# A nanobody against an alphaproteobacterial monooxygenase

The binder covered a mostly helical surface of this monooxygenase from Alphaproteobacteria, where aliphatic and aromatic side chains lie among charged ones. All binding outcomes here were predicted from modelled complexes, and none was measured.

Target: MHVLVFVRFPRPEGWDAETLYAKYKETTVLYTDIDGLLRKDYHYNPETDIGGGMYLWDDEQKARAFHQGPWMERLLANYGSEPEIDWLQIPMTTDGINHSVAVHL

Starting nanobody: QVQLAESGGGLVQPGGSLRLSCSASGGFFSDLLLGWYRQAPGKQRELVASIYDKKRPITNYADSVKGRFTISRDNVEKRVYLEMNNLKPEDTAVYYCNAMNPLGEYWGQGTQVTVSS

Predicted complex (target, then binder):
Amino acid sequence: MHVLVFVRFPRPEGWDAETLYAKYKETTVLYTDIDGLLRKDYHYNPETDIGGGMYLWDDEQKARAFHQGPWMERLLANYGSEPEIDWLQIPMTTDGINHSVAVHL
Amino acid sequence: QVQLAESGGGLVQPGGSLRLSCSASGGFFSDLLLGWYRQAPGKQRELVASIYDKKRPITNYADSVKGRFTISRDNVEKRVYLEMNNLKPEDTAVYYCNAMNPLGEYWGQGTQVTVSS
């Protein structure tokens, strides 16, 4: 079963969006090469000042090991707030780039 | 665990050049995102340049240093370099070597770069 880990935290006090995006950019390349991580989208809502990441995993056990370890400590150190995290099962996916459908049941 | 040590800082006149070096020990060097950060007095630490070279080299530079600074790495000697050309007073800062993988982040002790006439 694929899972989506939906991470949200407020924009740190004193940062503008440009500062937040510069911080995001520091790690983008690392997330291209993590076992089990299919995609990460960095997100920001300028109306609510909520940022974070959406992590699509092919394996729930790999996702839980990653998000319970040093990643959590670094996120808190970098962004200053404990994140709100939602865990979503992803039973199926459509891909408009490749014109494909996948079922992960 | 990765340990990092910087060298090559110093005093230089505007328009001059310096080469910073950072040696890494421990861990799997080839899996690291390597970078140089700097912090001027009273300012936040900022990324200067980074290099990731697992499958192909991917480099990033701060806009303020593009065209003047070049990051490179030597996987055999386990070193990362920052070639700094056409230095300006605003480049004055403590420069820190940084290494990251998905599970950890590591910092050197810093080396001072001062650009003054």

Numbering is sequential along each chain and follows no antibody scheme. At the start, which served as the first running best, the binder's framework Tyr37 and Leu47 met target Glu26. CDR1 and CDR2 covered target Val29, Leu30 and Asp33, while CDR3 reached target Leu30, Ile34, Phe66 and Pro70.

## 1. Positions 58 and 100

The first mutant had tyrosine in place of Ile58 in CDR2 and leucine in place of Met100 in CDR3. The old residues touched target Val29 and Leu30, respectively. The swaps left predicted binding about unchanged and were not kept. Both contacts survived, and Leu100 also reached target Arg74, so these positions seemed to accept other largely hydrophobic side chains.

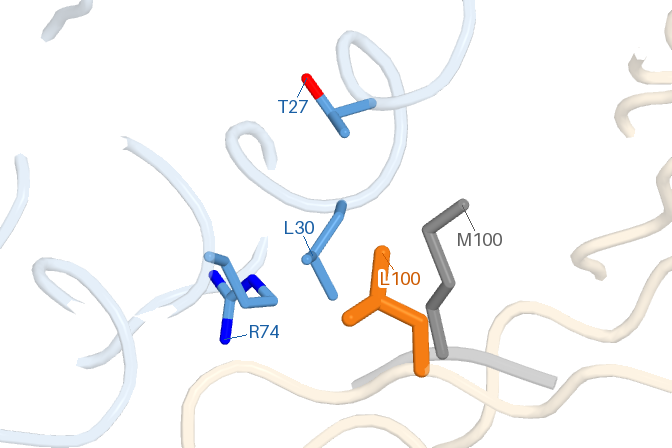
Leucine in place of Met100 near target Thr27, Leu30 and Arg74, with the old side chain gray, the new one orange and target residues blue. The close-ups each come from a single predicted structure, whose polar contacts are dashed; some don't hold up in repeat predictions, and the text doesn't count them.

## 2. Positions 33 and 101

Tyrosine went in place of Leu33, a CDR1 residue resting on target Val29 and Leu30. Isoleucine went in place of Asn101 in CDR3, which grazed target Leu30 and Arg74. Predicted affinity following the swaps turned out lower. The mutant could not be placed reliably on the target. An aromatic ring may have crowded position 33, but the swaps were not separated.

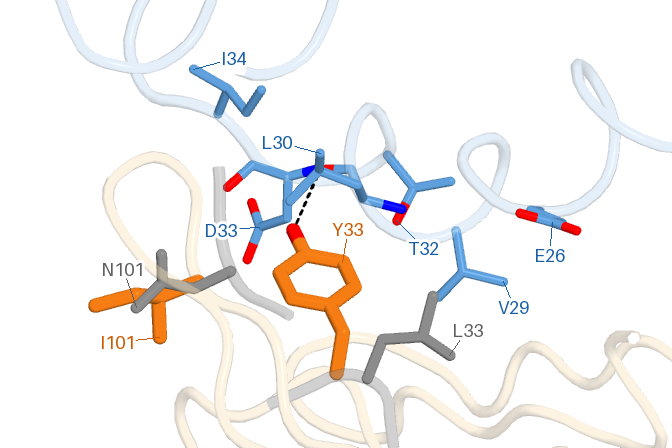
Tyrosine in place of Leu33 and isoleucine in place of Asn101, with target Glu26, Val29, Leu30, Thr32, Asp33 and Ile34.

## 3. Positions 33 and 103

This mutant had isoleucine in place of both Leu33, which lay against target Val29 and Leu30, and Leu103, a CDR3 residue touching target Pro70. Owing to the pair, the modelled complex weakened. No dependable binding mode emerged. Isoleucine matches leucine in size but branches nearer the backbone, so shape may have mattered at either site.

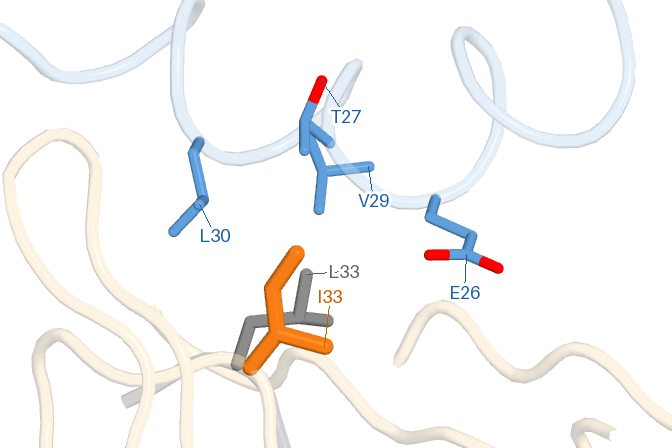
Isoleucine in place of Leu33, with target Glu26, Thr27, Val29 and Leu30.

## 4. Position 52

Tryptophan went in place of Tyr52 in CDR2, which touched target Val29 and hydrogen-bonded to target Asp33. The swap left predicted binding much as it was and was not adopted. Trp52 lost the hydrogen bond but spread across target Val29 and Leu30, so extra nonpolar contact may have offset the loss.

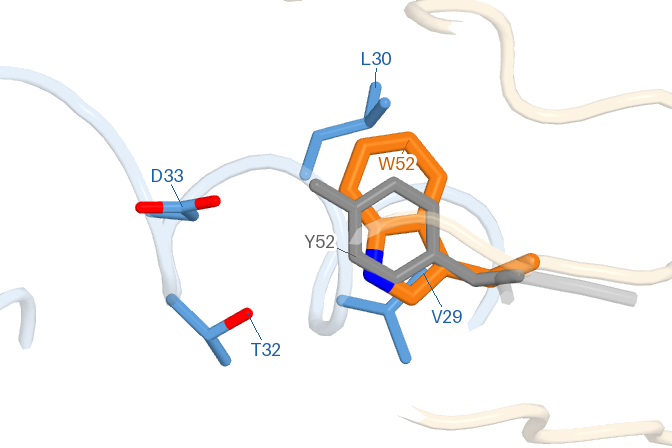
Tryptophan in place of Tyr52, with target Val29, Leu30, Thr32 and Asp33.

## 5. Position 33

The only swap was methionine in place of Leu33, the binder residue over target Val29 and Leu30. Predicted affinity came out lower. The mutant's position on the target was uncertain. Since even a flexible hydrophobic substitute fared worse, this spot probably favored leucine's particular shape.

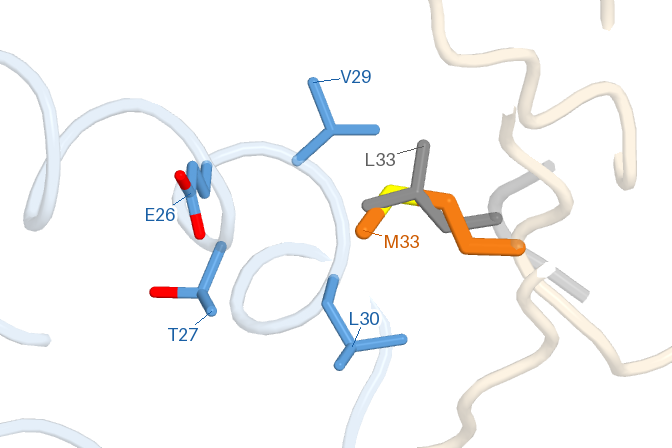
Methionine in place of Leu33, with target Glu26, Thr27, Val29 and Leu30.

## 6. Position 103

Valine went in place of Leu103, which leaned on target Pro70. Owing to this swap, the modelled complex weakened. It gave no trustworthy arrangement to inspect. Valine may have been too short to reach the target's helix, or its early branching may have suited the loop poorly.

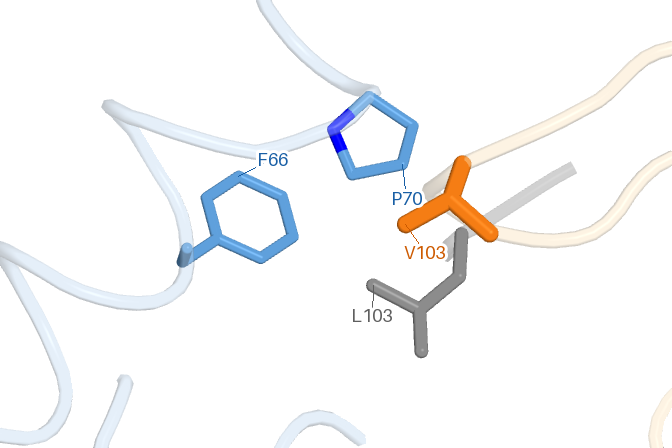
Valine in place of Leu103, with target Phe66 and Pro70.

## 7. Position 104

Alanine went in place of Gly104, a CDR3 residue that only brushed target Arg74. The swap strengthened predicted binding, and this mutant became the running best. Ala104 itself still made little contact, but binder Pro102 gained target Leu30 and Tyr31, and binder Leu103 gained target Trp71. Alanine allows fewer backbone conformations than glycine and may have steadied the loop in a shape that seated its neighbors better.

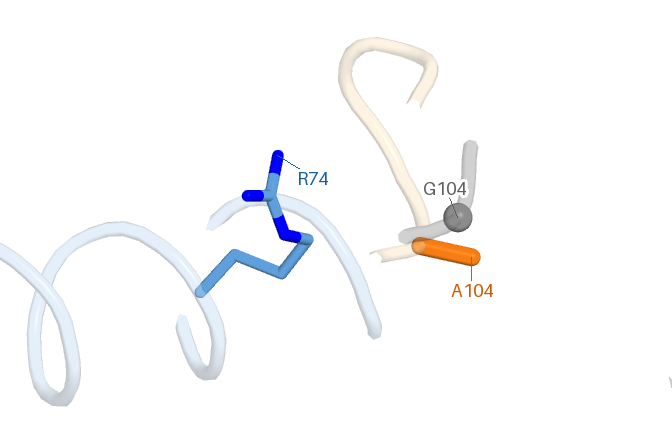
Alanine in place of Gly104, with target Arg74.

## 8. Position 52

Asparagine went in place of Tyr52, which now lay across target Val29, Leu30 and Asp33 and hydrogen-bonded to the aspartate. Predicted affinity following the swap turned out much lower. No reliable pose was found. Asparagine can form hydrogen bonds but lacks a ring; given that tryptophan had been tolerated, broad aromatic contact was probably what mattered.

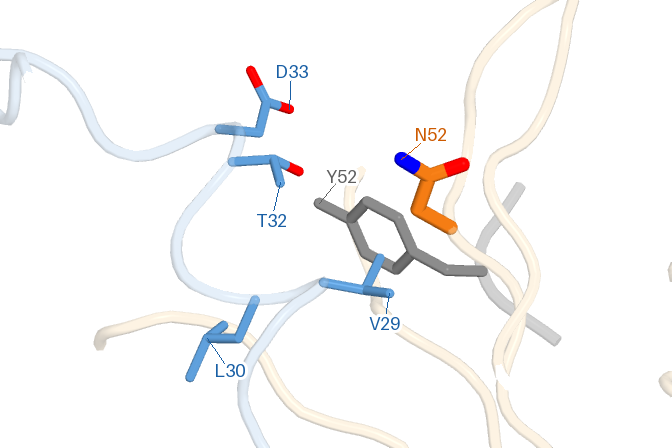
Asparagine in place of Tyr52, with target Val29, Leu30, Thr32 and Asp33.

## 9. Positions 52, 101 and 105

This mutant combined asparagine in place of Tyr52, leucine in place of Asn101 and methionine in place of Glu105. Tyr52 covered target Val29, Leu30 and Asp33. In CDR3, the Asn101 backbone hydrogen-bonded to target Arg74, and Glu105 formed a salt bridge with that arginine. Owing to these swaps, the modelled complex weakened greatly. Its geometry was unresolved. Asn52 alone had caused a similar drop, so the cost of removing the salt bridge remained unknown.

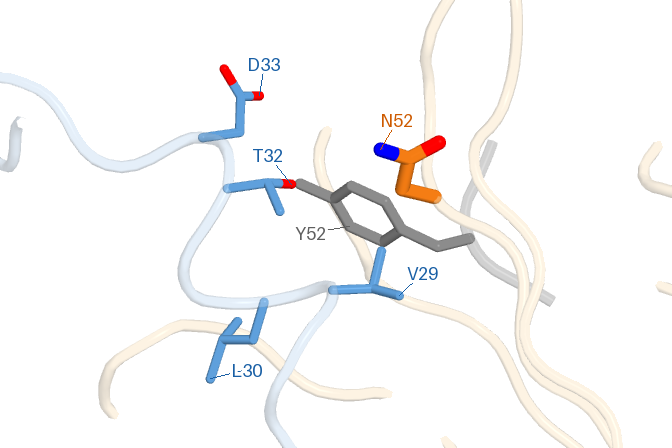
Asparagine in place of Tyr52, with target Val29, Leu30, Thr32 and Asp33 drawn nearby.

## 10. Positions 102 and 103

Threonine went in place of Pro102, which touched target Leu30, Tyr31, Ile34 and Phe66. Methionine went in place of Leu103, which touched target Phe66, Pro70 and Trp71. The pair left predicted binding about level and was not kept. Thr102 retained target Tyr31 and Phe66, and Met103 only Pro70. At target Asp33, binder Tyr52 lost its hydrogen bond while binder Lys55 gained a salt bridge, which may have compensated for the thinner packing.

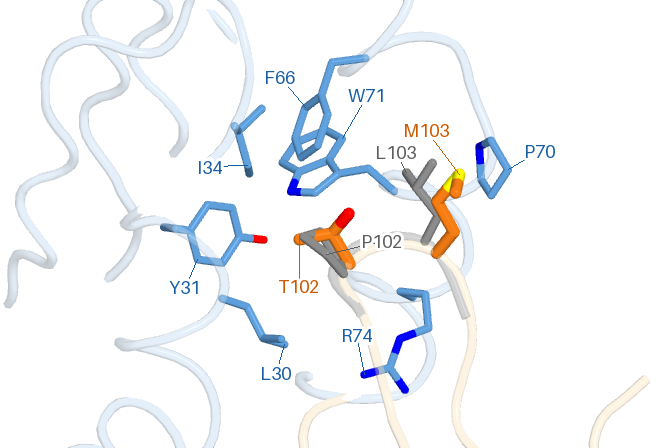
Threonine in place of Pro102 and methionine in place of Leu103, with target Leu30, Tyr31, Ile34, Phe66, Pro70, Trp71 and Arg74.

## 11. Positions 57 and 101

Valine went in place of Pro57, a CDR2 residue with no lasting target contact, and isoleucine in place of Asn101, whose backbone bonded to target Arg74. Predicted affinity turned out higher, and both swaps entered the running best. Val57 made no steady contact either, and Ile101 kept the backbone bond. Binder Lys55 gained a salt bridge to target Asp33, while binder Tyr52, Pro102 and Leu103 lost target Leu30, Tyr31 and Pro70, respectively. These contacts did not clearly explain the gain, and neither swap could be credited alone.

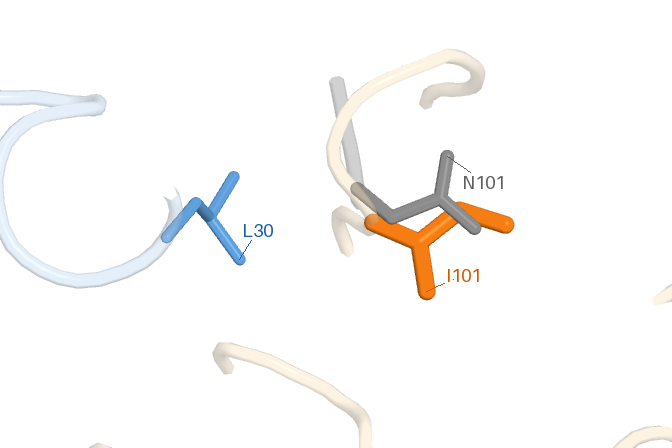
Isoleucine in place of Asn101, with target Leu30.

## 12. Positions 54, 58 and 103

The swaps were arginine in place of Lys54 in CDR2, valine in place of Ile58 and phenylalanine in place of Leu103. Lys54 touched target Asp33, Ile58 touched target Val29, and Leu103 touched target Phe66 and Trp71. Owing to the combination, the modelled complex weakened. Yet Arg54 bonded to the backbone of target Asp33, Val58 held Val29, and Phe103 added target Pro70. Binder Glu105 came close to target Glu26, and repulsion between them may have outweighed the added contacts.

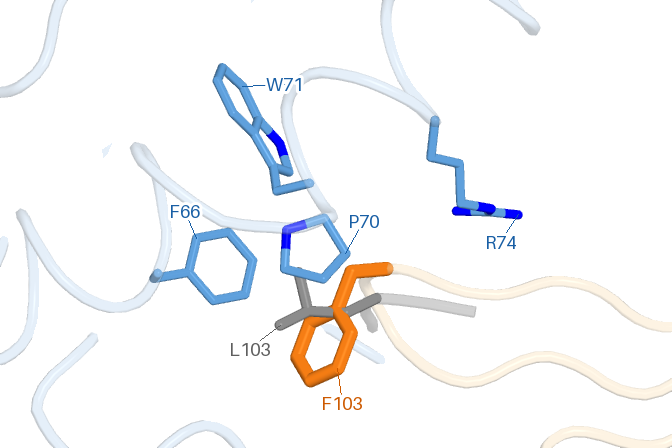
Phenylalanine in place of Leu103, with target Phe66, Pro70, Trp71 and Arg74.

## 13. Positions 58 and 103

This mutant had valine in place of Ile58, beside target Val29, and phenylalanine in place of Leu103, beside target Phe66 and Trp71. The swaps weakened predicted binding. Val58 kept its partner, but Phe103 touched only target Pro70, suggesting that the ring sat poorly in this version of the loop.

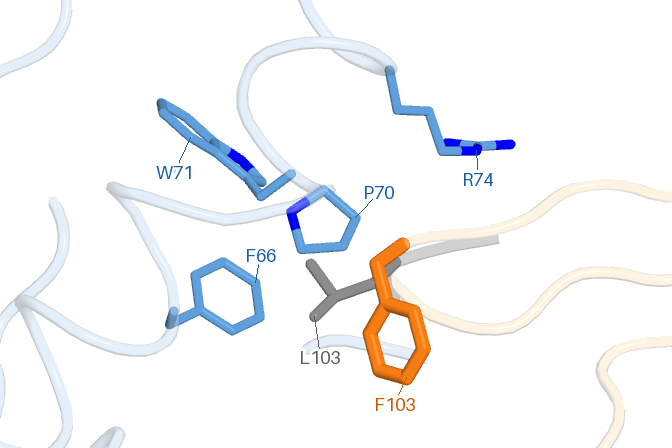
Phenylalanine in place of Leu103, beside target Phe66, Pro70, Trp71 and Arg74.

## 14. Positions 54 and 103

Arginine went in place of Lys54, at target Asp33, with phenylalanine in place of Leu103, at target Phe66 and Trp71. Predicted affinity following the pair was far lower. Arg54 stayed against Asp33, while Phe103 met target Phe66 and Pro70 but missed Trp71. The milder loss in mutant 12, which differed only by Val58, suggested that valine helped in this setting.

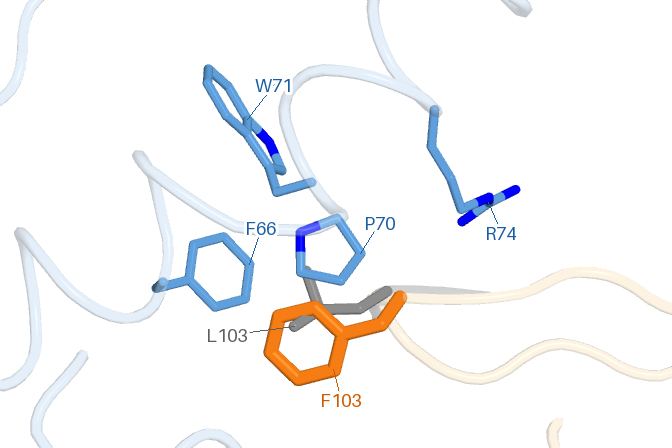
Phenylalanine in place of Leu103, near target Phe66, Pro70, Trp71 and Arg74.

## 15. Position 103

Here the sole swap was phenylalanine in place of Leu103, which contacted target Phe66 and Trp71. Owing to it, the modelled complex weakened sharply. The ring touched target Pro70 and Trp71 but left Phe66. Phenylalanine was therefore enough to cause a large loss in this background, perhaps because the loop could not accommodate its bulk. Comparison with mutant 13 again indicated that Val58 softened the loss, though its contacts did not show why.

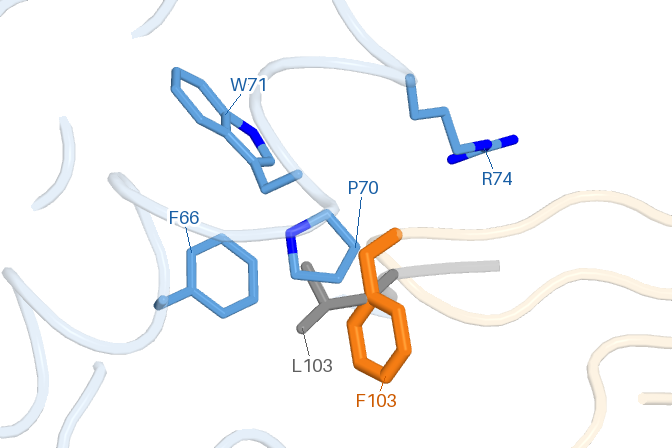
Phenylalanine in place of Leu103, shown with target Phe66, Pro70, Trp71 and Arg74.

## 16. Positions 56 and 103

Glycine went in place of Arg56, a CDR2 residue without steady target contact, and phenylalanine in place of Leu103, next to target Phe66 and Trp71. The swaps greatly weakened predicted binding. The mutant could not be positioned with confidence. Phe103 alone had been similarly costly, so glycine evidently offered no rescue.

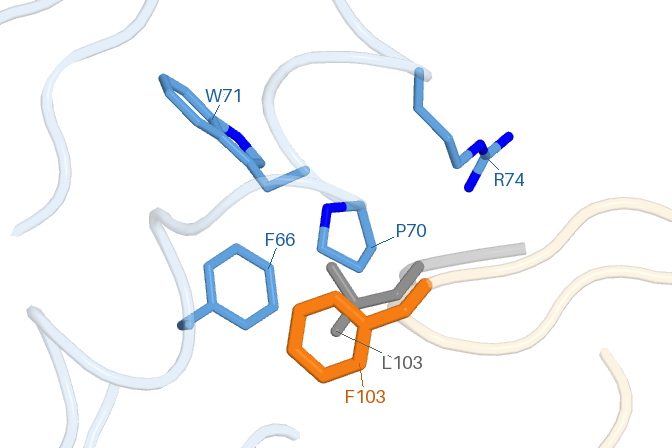
Phenylalanine in place of Leu103, laid onto the earlier design's pose, with target Phe66, Pro70, Trp71 and Arg74.

## 17. Positions 58, 101 and 103

This mutant had valine in place of Ile58, asparagine in place of Ile101 and phenylalanine in place of Leu103. Ile58 touched target Val29, the Ile101 backbone bonded to target Arg74, and Leu103 touched target Phe66 and Trp71. Predicted affinity turned out higher, and all three swaps passed into the running best.

Phe103 now spanned target Phe66, Pro70 and Trp71, Val58 held Val29, and Asn101 merely skimmed target Leu30. Binder Tyr52 and Pro102 regained target Leu30 and Tyr31, respectively, though Pro102 left Ile34. At target Asp33, binder Lys54 gained a backbone hydrogen bond, while the Tyr52 hydrogen bond and Lys55 salt bridge disappeared. Only Asn101 distinguished this mutant from mutant 13, so it made the difference here, possibly by letting CDR3 adjust around the ring.

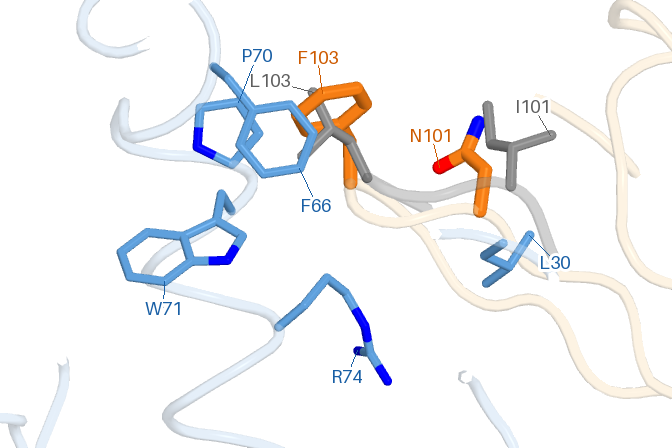
Phenylalanine in place of Leu103 and asparagine in place of Ile101, with target Leu30, Phe66, Pro70, Trp71 and Arg74.

## 18. Positions 54 and 55

Arginine went in place of Lys54 and threonine in place of Lys55. Both lysines touched target Asp33, and Lys54 also bonded to its backbone. With these swaps, the modelled complex stayed about as strong as before, and they were not kept. Arg54 preserved the backbone bond, while Thr55 and binder Tyr52 each hydrogen-bonded to Asp33. The exposed aspartate seemed to accept several arrangements of polar partners.

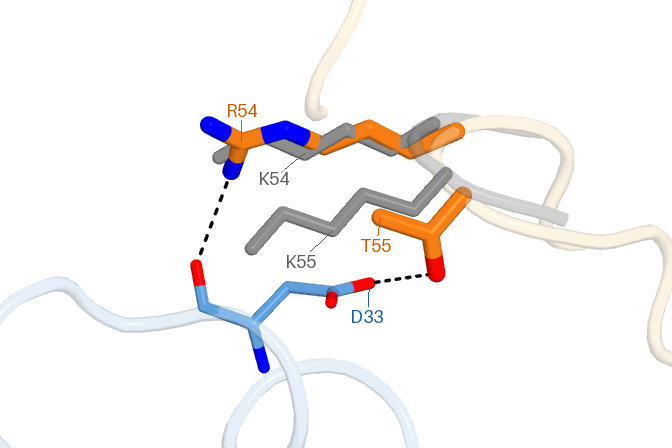
Arginine in place of Lys54 and threonine in place of Lys55, with target Asp33.

## The resulting design

Mutant 17 was the best overall: QVQLAESGGGLVQPGGSLRLSCSASGGFFSDLLLGWYRQAPGKQRELVASIYDKKRVVTNYADSVKGRFTISRDNVEKRVYLEMNNLKPEDTAVYYCNAMNPFAEYWGQGTQVTVSS

It differed from the start by Val57, Val58, Phe103 and Ala104, with position 101 back to asparagine. Its predicted binding was far better than the start's, although the modelled interface carried only moderate confidence.

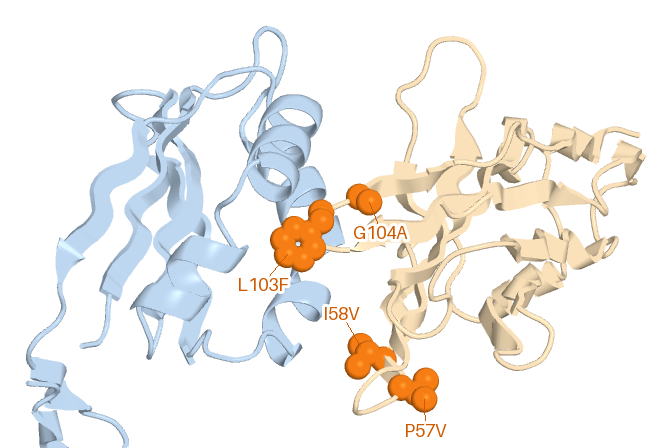
The whole final complex, with the target pale blue, the binder pale orange and the side chains that differ from the start as orange spheres.

## What this target wants from a binder

Over target Val29 and Leu30, the predictions favored leucine at binder position 33 and an aromatic ring at 52, supported by hydrophobic residues at 58 and 100. Every mutant that replaced Leu33 fared worse, and asparagine at 52 was especially costly.

Against target Tyr31, Phe66, Pro70 and Trp71, the predictions favored a well-seated CDR3, with Pro102, a sizeable hydrophobic side chain at 103 and alanine over glycine at 104. Phenylalanine at 103 paid off only alongside Asn101 and Val58. The combinations to avoid were Phe103 with Ile101, and valine at 103 in the starting loop.

Around these patches, the best model paired binder Tyr37 with target Glu26, binder Lys54 and Lys55 with target Asp33, and binder Glu105 with target Arg74. Those polar partners were not tested singly, and adding hydrogen bonds at Asp33 brought no clear predicted gain. The predictions favored keeping that polar rim complementary, with Glu105 away from target Glu26, while judging the CDR3 residues as a set.